The target is an RNase III domain-containing protein from Hypocreomycetidae, possibly just one domain of it: MNSLQADQRMSDAEEILGYDFKNPRWLWEALQAAGSPVTRVGTRNLREGNKQLAGLGDRIISVVIVTMSVEDNISIGNTNARIQMCANNERLARLCDTVGLTRCIVRNPSQQGMVSQRTKADTLEAVIGAVFKDGGLDAAEEVIEHLGIIDLLCALLGLPPESLAWPLRSDIPPGVV

The starting design is a 63-residue minibinder: MTIRERIEAMIEFVEEEAKDNLERIKKGEMDVNEIEQFIDYLKDDLEILENLIELLKEEEARQ

Computed backbone of the complex, before any changes:
Amino acid sequence: MNSLQADQRMSDAEEILGYDFKNPRWLWEALQAAGSPVTRVGTRNLREGNKQLAGLGDRIISVVIVTMSVEDNISIGNTNARIQMCANNERLARLCDTVGLTRCIVRNPSQQGMVSQRTKADTLEAVIGAVFKDGGLDAAEEVIEHLGIIDLLCALLGLPPESLAWPLRSDIPPGVV
Amino acid sequence: MTIRERIEAMIEFVEEEAKDNLERIKKGEMDVNEIEQFIDYLKDDLEILENLIELLKEEEARQ
């Protein structure tokens, strides 16, 4: 990949996220799929592409969902079902495609065919981790909201608060909502 | 929710996850890779908590 293609992926990703990086190395690291030929970004060695940022992003998304659930009087012990409903790998991969981030992912040049679900989900999480590293938790939360990651949870919670009597609430098991 | 309440909620989340994982370890239901993943999550959780502390300090400095 030449520098013009890298700059375009970076510019496209910033536009998709609605966030301008102070240190663009965080975004560049986040775009590296496992198997990418990029093995070093700044002082950081990448053994499995964006795996470390993806792990951080996963925790940030979980914290946002937990915080919203506690504010709506759901116990901490019941939040795991909400995390899985809103932020499972299948849904995160679909969001990655929907927002247009998939085309920004850097893979091994020899790979052909569709980007895997895991790679899409990891990259979406990794860009959240990158935003956190660059701009802190508040910036990451704004991007999470902007990308639609928590849209399903917001709809189920009836935000604004008065919005529901959700018509099918009695049919939804506790801990799914 | 106040920043202090967010910190409390996050600590409770970490505690509940740790209790669940301890039970799984006792039952032999976690392999070494799963234990390593849990340790990595704890490191990430501490970094998020550190950022929450910075936000709290900033809020209190404005009062």

The site is almost entirely helical. The target offers a nonpolar stretch through L56, I60, V63, V66 and V70, with I76 and I83 in one neighboring patch and F132 and L137 in another. Its charged residues include R59, K133 and E141. The binder covers this surface with two helices, the first contributing R6, M10, F13, E16 and E17, and the second a face running from Y41 to L55. All structures and binding outcomes here are computed predictions, with no measurements behind them. Each step makes substitutions in the template, meaning the best design so far.

Step 1, E16→L + E47→H, is predicted to be strongly deleterious. In the template, binder E16 rests against target I76, while binder E47 lies against target F132 and K133 and forms a salt bridge with the lysine. Histidine is mostly uncharged and would replace that bridge poorly, but the variant has no reliable placement on the target, and the two effects cannot be separated.

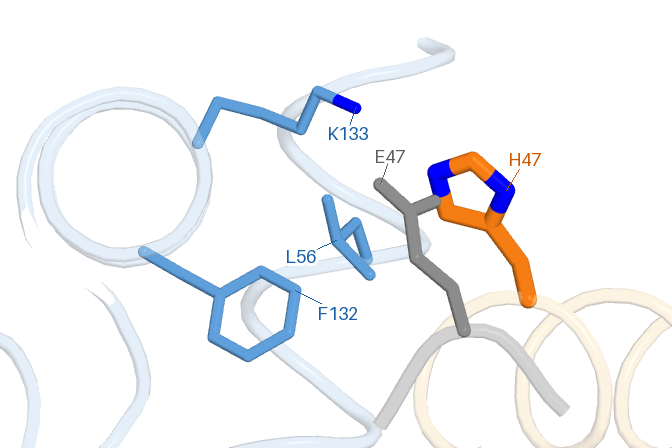
E47→H beside target L56, F132 and K133, with the old side chain in gray, the new one in orange and target residues in blue. In every panel, a dashed line is a polar contact in that particular model; the description keeps to bonds found in a majority of the models.

Step 2 tries D45→S, and the model finds binding much less likely. Binder D45 forms a salt bridge with target R59. Serine is shorter and neutral, and no dependable binding mode emerges with it, which suggests that this charge pair helps locate the second helix.

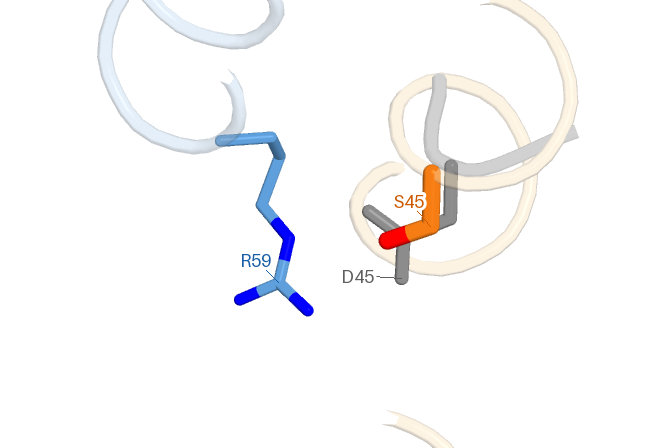
D45→S near target R59, with the variant superimposed on the template's pose.

In step 3, F13→W is predicted to be strongly beneficial and becomes the template. Binder F13 sits against target R59, S62, V66 and I83. Tryptophan keeps all those neighbors and adds a hydrogen bond to target N80. The likely advantage is that indole offers both a broad nonpolar face and an NH donor, suiting a patch with a polar edge.

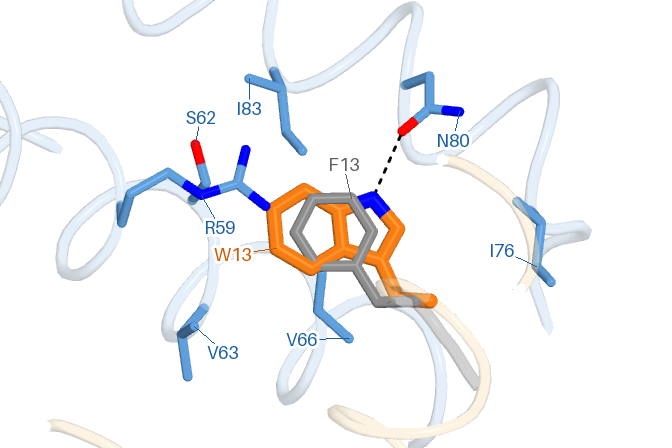
F13→W among target R59, S62, V63, V66, I76, N80 and I83.

Step 4, E47→Y, leaves the design far less likely to bind, by the model. The tyrosine still touches target F132 and K133 and also reaches target L56, but the salt bridge to K133 becomes a hydrogen bond. Extra contact apparently does not make up for the missing negative charge.

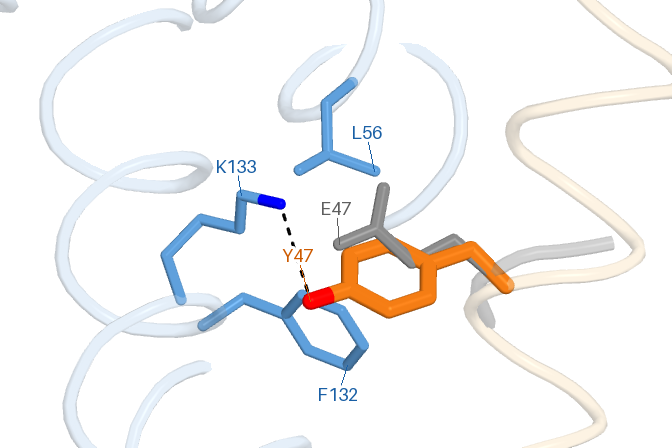
E47→Y with target L56, F132 and K133.

For step 5, M1→R + D45→Q, the prediction is strongly deleterious. Binder M1, in a loop, lies against target T67, V70 and E71 and makes a backbone hydrogen bond to E71. The variant cannot be placed with confidence. Neutralizing the partner of target R59 could be enough, given step 2, so this says little about arginine at position 1.

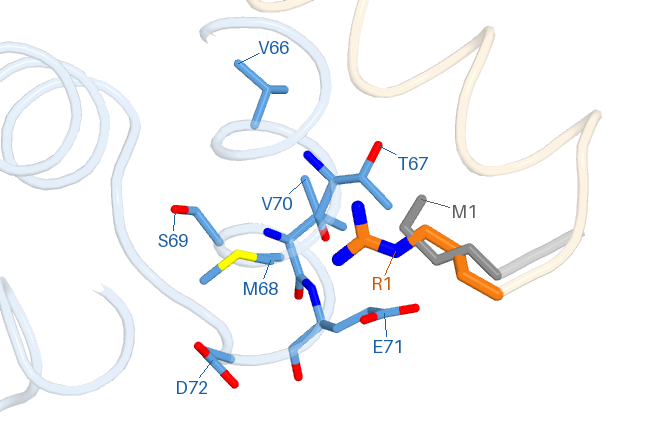
M1→R overlaid on the template's pose, near target residues including T67, V70 and E71.

Step 6 makes R6→L, and predicted binding becomes much less likely. In the template, binder R6 touches and hydrogen-bonds to target T67 and forms a salt bridge with target E141. Leucine can supply neither polar interaction, a plausible reason why the model finds no convincing complex.

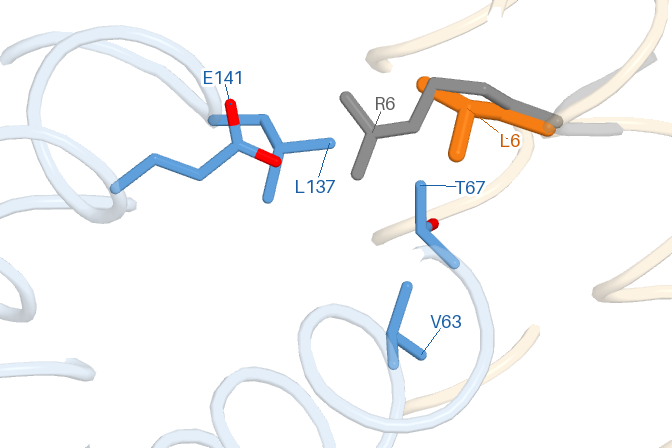
R6→L on the template's pose, with target V63, T67, L137 and E141.

Step 7, D44→N + N51→W, is predicted to be beneficial, and both substitutions are carried forward. Binder residue 44 stays against target L56 and R59, while its hydrogen bond moves from the backbone of target L56 to that of G55. Binder W51 keeps the contacts with target F132 and G136 and trades a hydrogen bond to the backbone of target L137 for packing against that residue.

An amide can donate to a backbone carbonyl, and a large ring suits a nonpolar patch, so either change could be responsible. The gain comes despite losses elsewhere: binder M1 and Y41 give up their hydrogen bonds to target E71 and D58, respectively, and binder I48 loses contact with target F132.

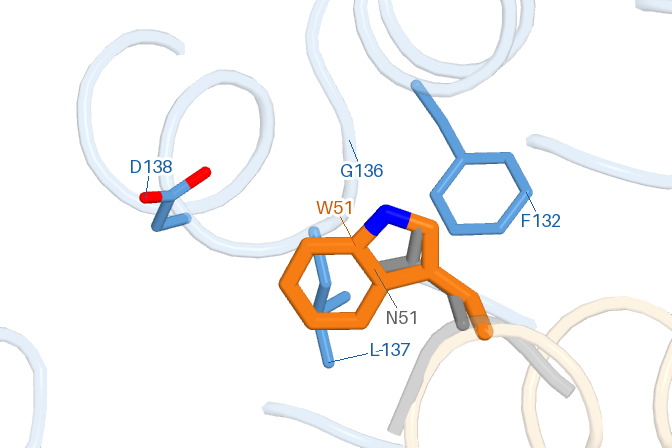
N51→W next to target F132, G136, L137 and D138.

With M10→H + D45→N in step 8, the model makes binding far less likely. Binder M10 normally touches target V63, and binder D45 pairs with target R59. The variant has no trustworthy pose. A polar ring facing valine may hurt, and asparagine keeps the size of aspartate without its charge, but their shares of the loss are unknown.

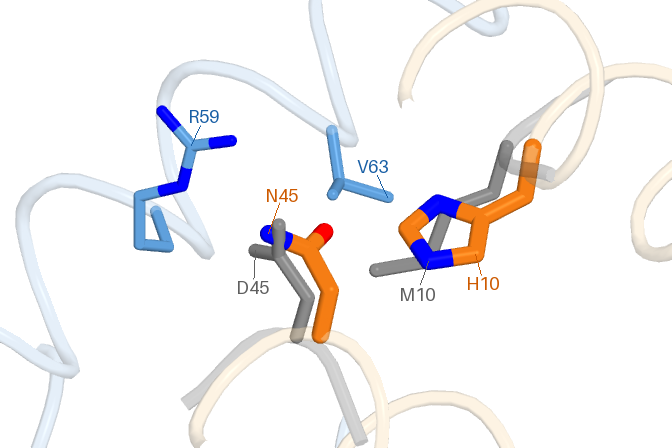
M10→H + D45→N superimposed on the template's pose, with target R59 and V63.

Step 9, E8→I, is predicted to be neutral, so the template stays. This position is on the binder's first helix, and neither side chain makes lasting contact with the target, which probably explains why such different chemistry is tolerated.

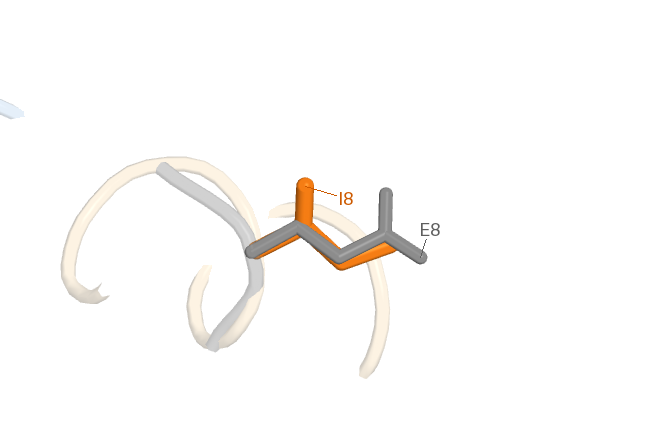
E8→I, with no target residue near enough to draw.

Step 10 introduces W13→D, with a strongly deleterious predicted effect. It removes the ring that covers target R59, S62, V66 and I83 and hydrogen-bonds to target N80, and no clear binding mode remains. A small carboxylate probably leaves that surface unfilled and is costly to bury.

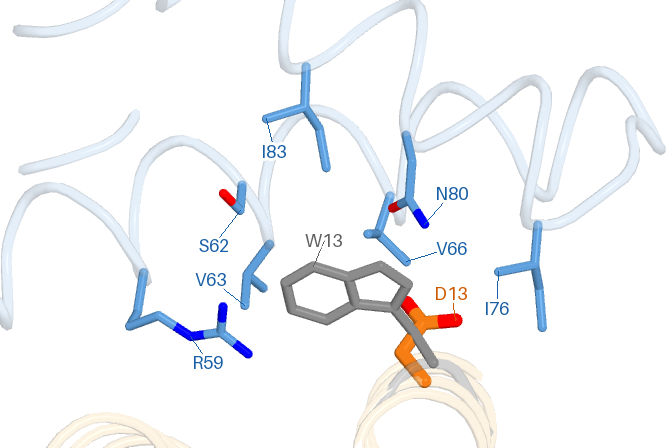
W13→D on the template's pose, amid target residues including R59, S62, V66, N80 and I83.

In step 11, I11→A leaves the design about as likely to bind, by the model, and is not adopted. Neither residue at this first-helix position steadily touches the target, so trimming the side chain appears to cost the interface little.

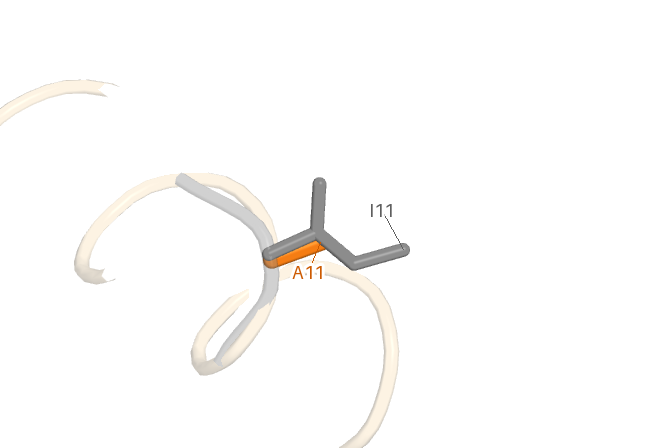
I11→A, without any target residue close enough to show.

Step 12, R6→L + E16→F, is predicted to be highly deleterious. In this template, binder R6 pairs with target E141 and touches target W166, while binder E16 meets target I76. The variant's placement is uncertain. Since R6→L was damaging alone, the phenylalanine cannot be judged from this result.

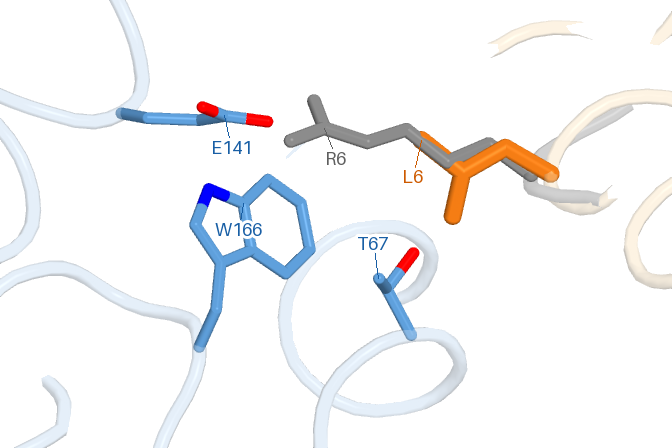
R6→L overlaid on the template's pose, with target T67, E141 and W166.

Step 13 combines Y41→A + D45→L, and modelled binding is much less likely. Both original binder residues engage target R59, Y41 by packing and D45 by a salt bridge. The variant adopts a different pose, with A41 against target I76 and N80, and L45 against target V66 and I76. These new contacts probably reflect a helix that has lost its hold around R59.

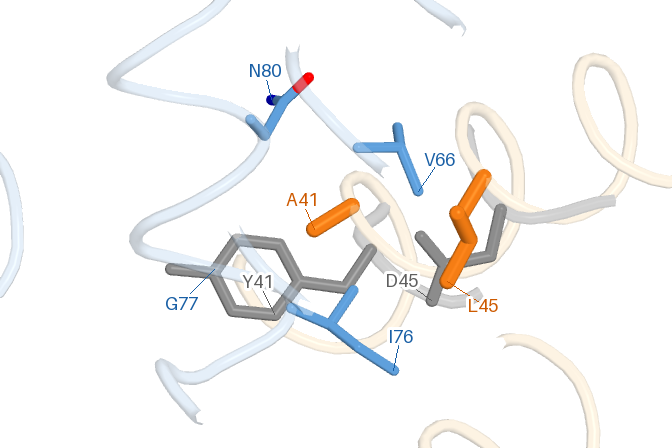
Y41→A + D45→L with target V66, I76, G77 and N80, the old binder superimposed on the new pose.

The prediction for step 14, N44→T, is strongly deleterious. Binder N44 hydrogen-bonds to the backbone of target G55 and lies against target L56 and R59, whereas the variant yields no reliable complex. Threonine's hydroxyl may not reach as far as the polar groups of asparagine or aspartate, and its branching near the backbone may fit the helix poorly.

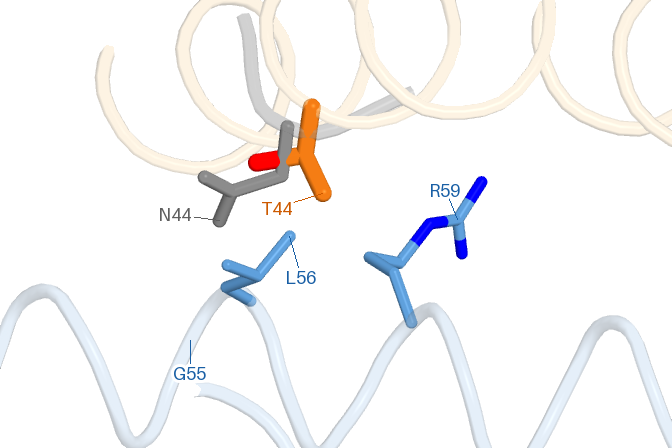
N44→T beside target G55, L56 and R59.

Step 15, I48→V, makes binding less likely in the model. Binder I48 nestles against target L56, R59 and I60, while valine only grazes target L56, I60, F132 and L137. Both are nonpolar and branched, so the loss most likely comes from valine's shorter reach.

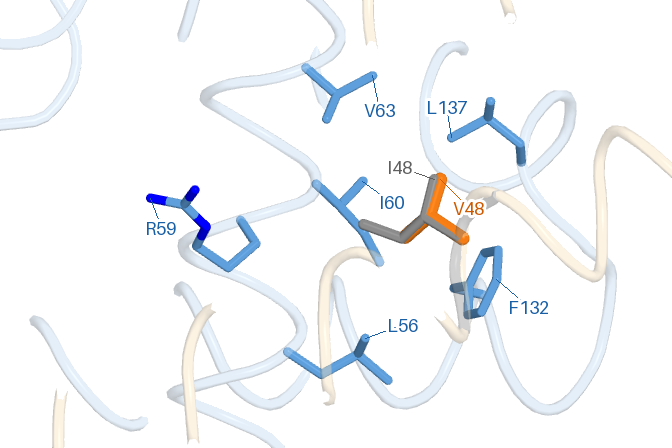
I48→V among target L56, R59, I60, V63, F132 and L137.

Step 16, M10→I + Y41→N, is predicted to be beneficial, and the pair joins the template. Binder I10 touches target V63 as methionine did, and binder N41 touches target R59 as tyrosine did. Elsewhere, binder E47 stops packing against target K133 but keeps the salt bridge. The contacts do not explain the gain, and neither substitution can be credited alone.

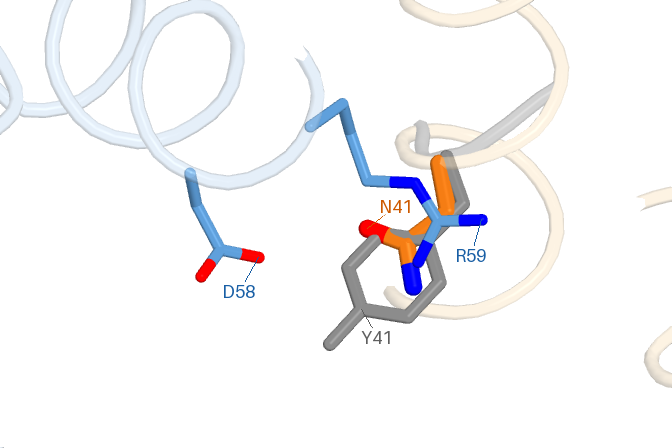
Y41→N near target D58 and R59.

In step 17, E12→A + E47→F has a deleterious predicted effect. Binder E12 leans on target I76, which alanine scarcely reaches. Binder F47 loses the salt bridge to target K133 and only brushes target F132. This fits a preference for an acid at 47, though the shortening at 12 may contribute.

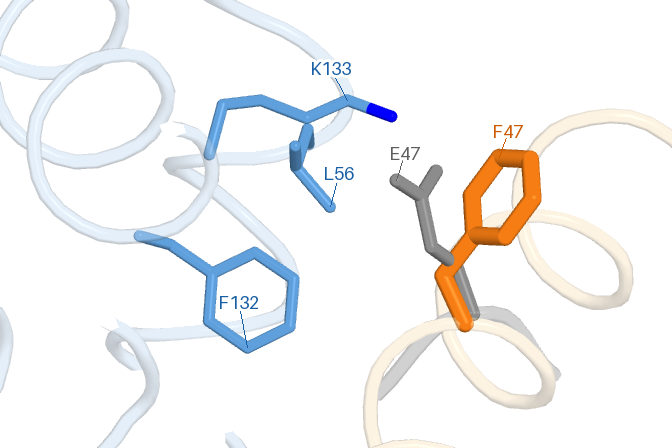
E47→F with target L56, F132 and K133.

Step 18, W13→M + E47→A, gives a design far less likely to bind, by the model. Methionine keeps contact with target S62 and V66 but loses R59, I83 and the hydrogen bond to N80. Alanine cannot pair with target K133 and hardly meets target F132. Binder M1 takes over from R6 in packing against target T67, and binder I48 regains target F132, evidently without compensating. Both substitutions plausibly share the cost.

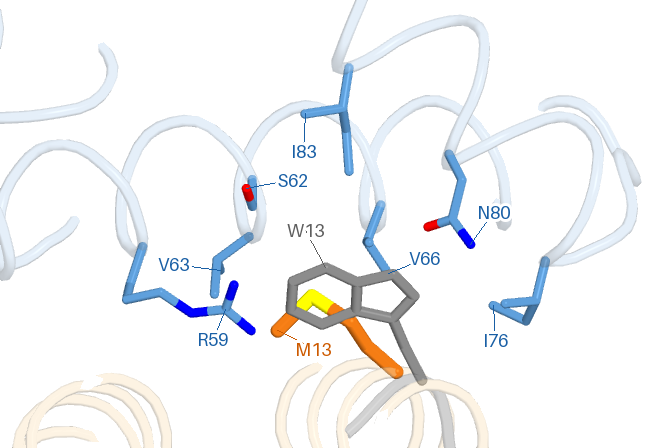
W13→M amid target R59, S62, V63, V66, I76, N80 and I83.

The best design overall is the template from step 16, carrying M10→I + F13→W + Y41→N + D44→N + N51→W. It has a confidently modelled interface and is predicted to be far more likely to bind than the starting design.

Its sequence is: MTIRERIEAIIEWVEEEAKDNLERIKKGEMDVNEIEQFIDNLKNDLEILEWLIELLKEEEARQ

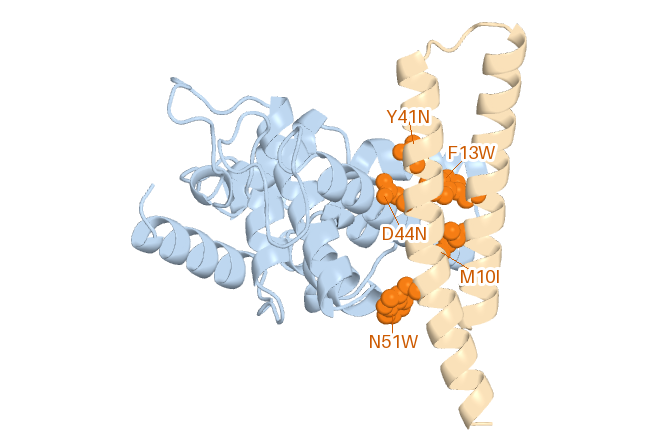
The whole final complex, with the target in pale blue, the binder in pale orange and side chains that differ from the start as orange spheres.

Against this target, the predictions favor well-filled nonpolar contacts bordered by matched charges. On the binder's first helix, that means tryptophan at 13, covering target V66 and I83 and hydrogen-bonding to N80, and arginine at 6, facing target T67 and E141. On the second, it means acids at 45 and 47 for target R59 and K133, and a nonpolar residue with isoleucine's reach at 48. Binder E17 also pairs with target R59, though it is never varied.

The model also favors asparagine at 44 with tryptophan at 51, and isoleucine at 10 with asparagine at 41, each gain shown only as a pair. Binder positions 8 and 11 tolerate the changes tried. The predictions argue against removing the charge at 6, 45 or 47, shrinking the side chain at 13 or 48, and placing threonine at 44.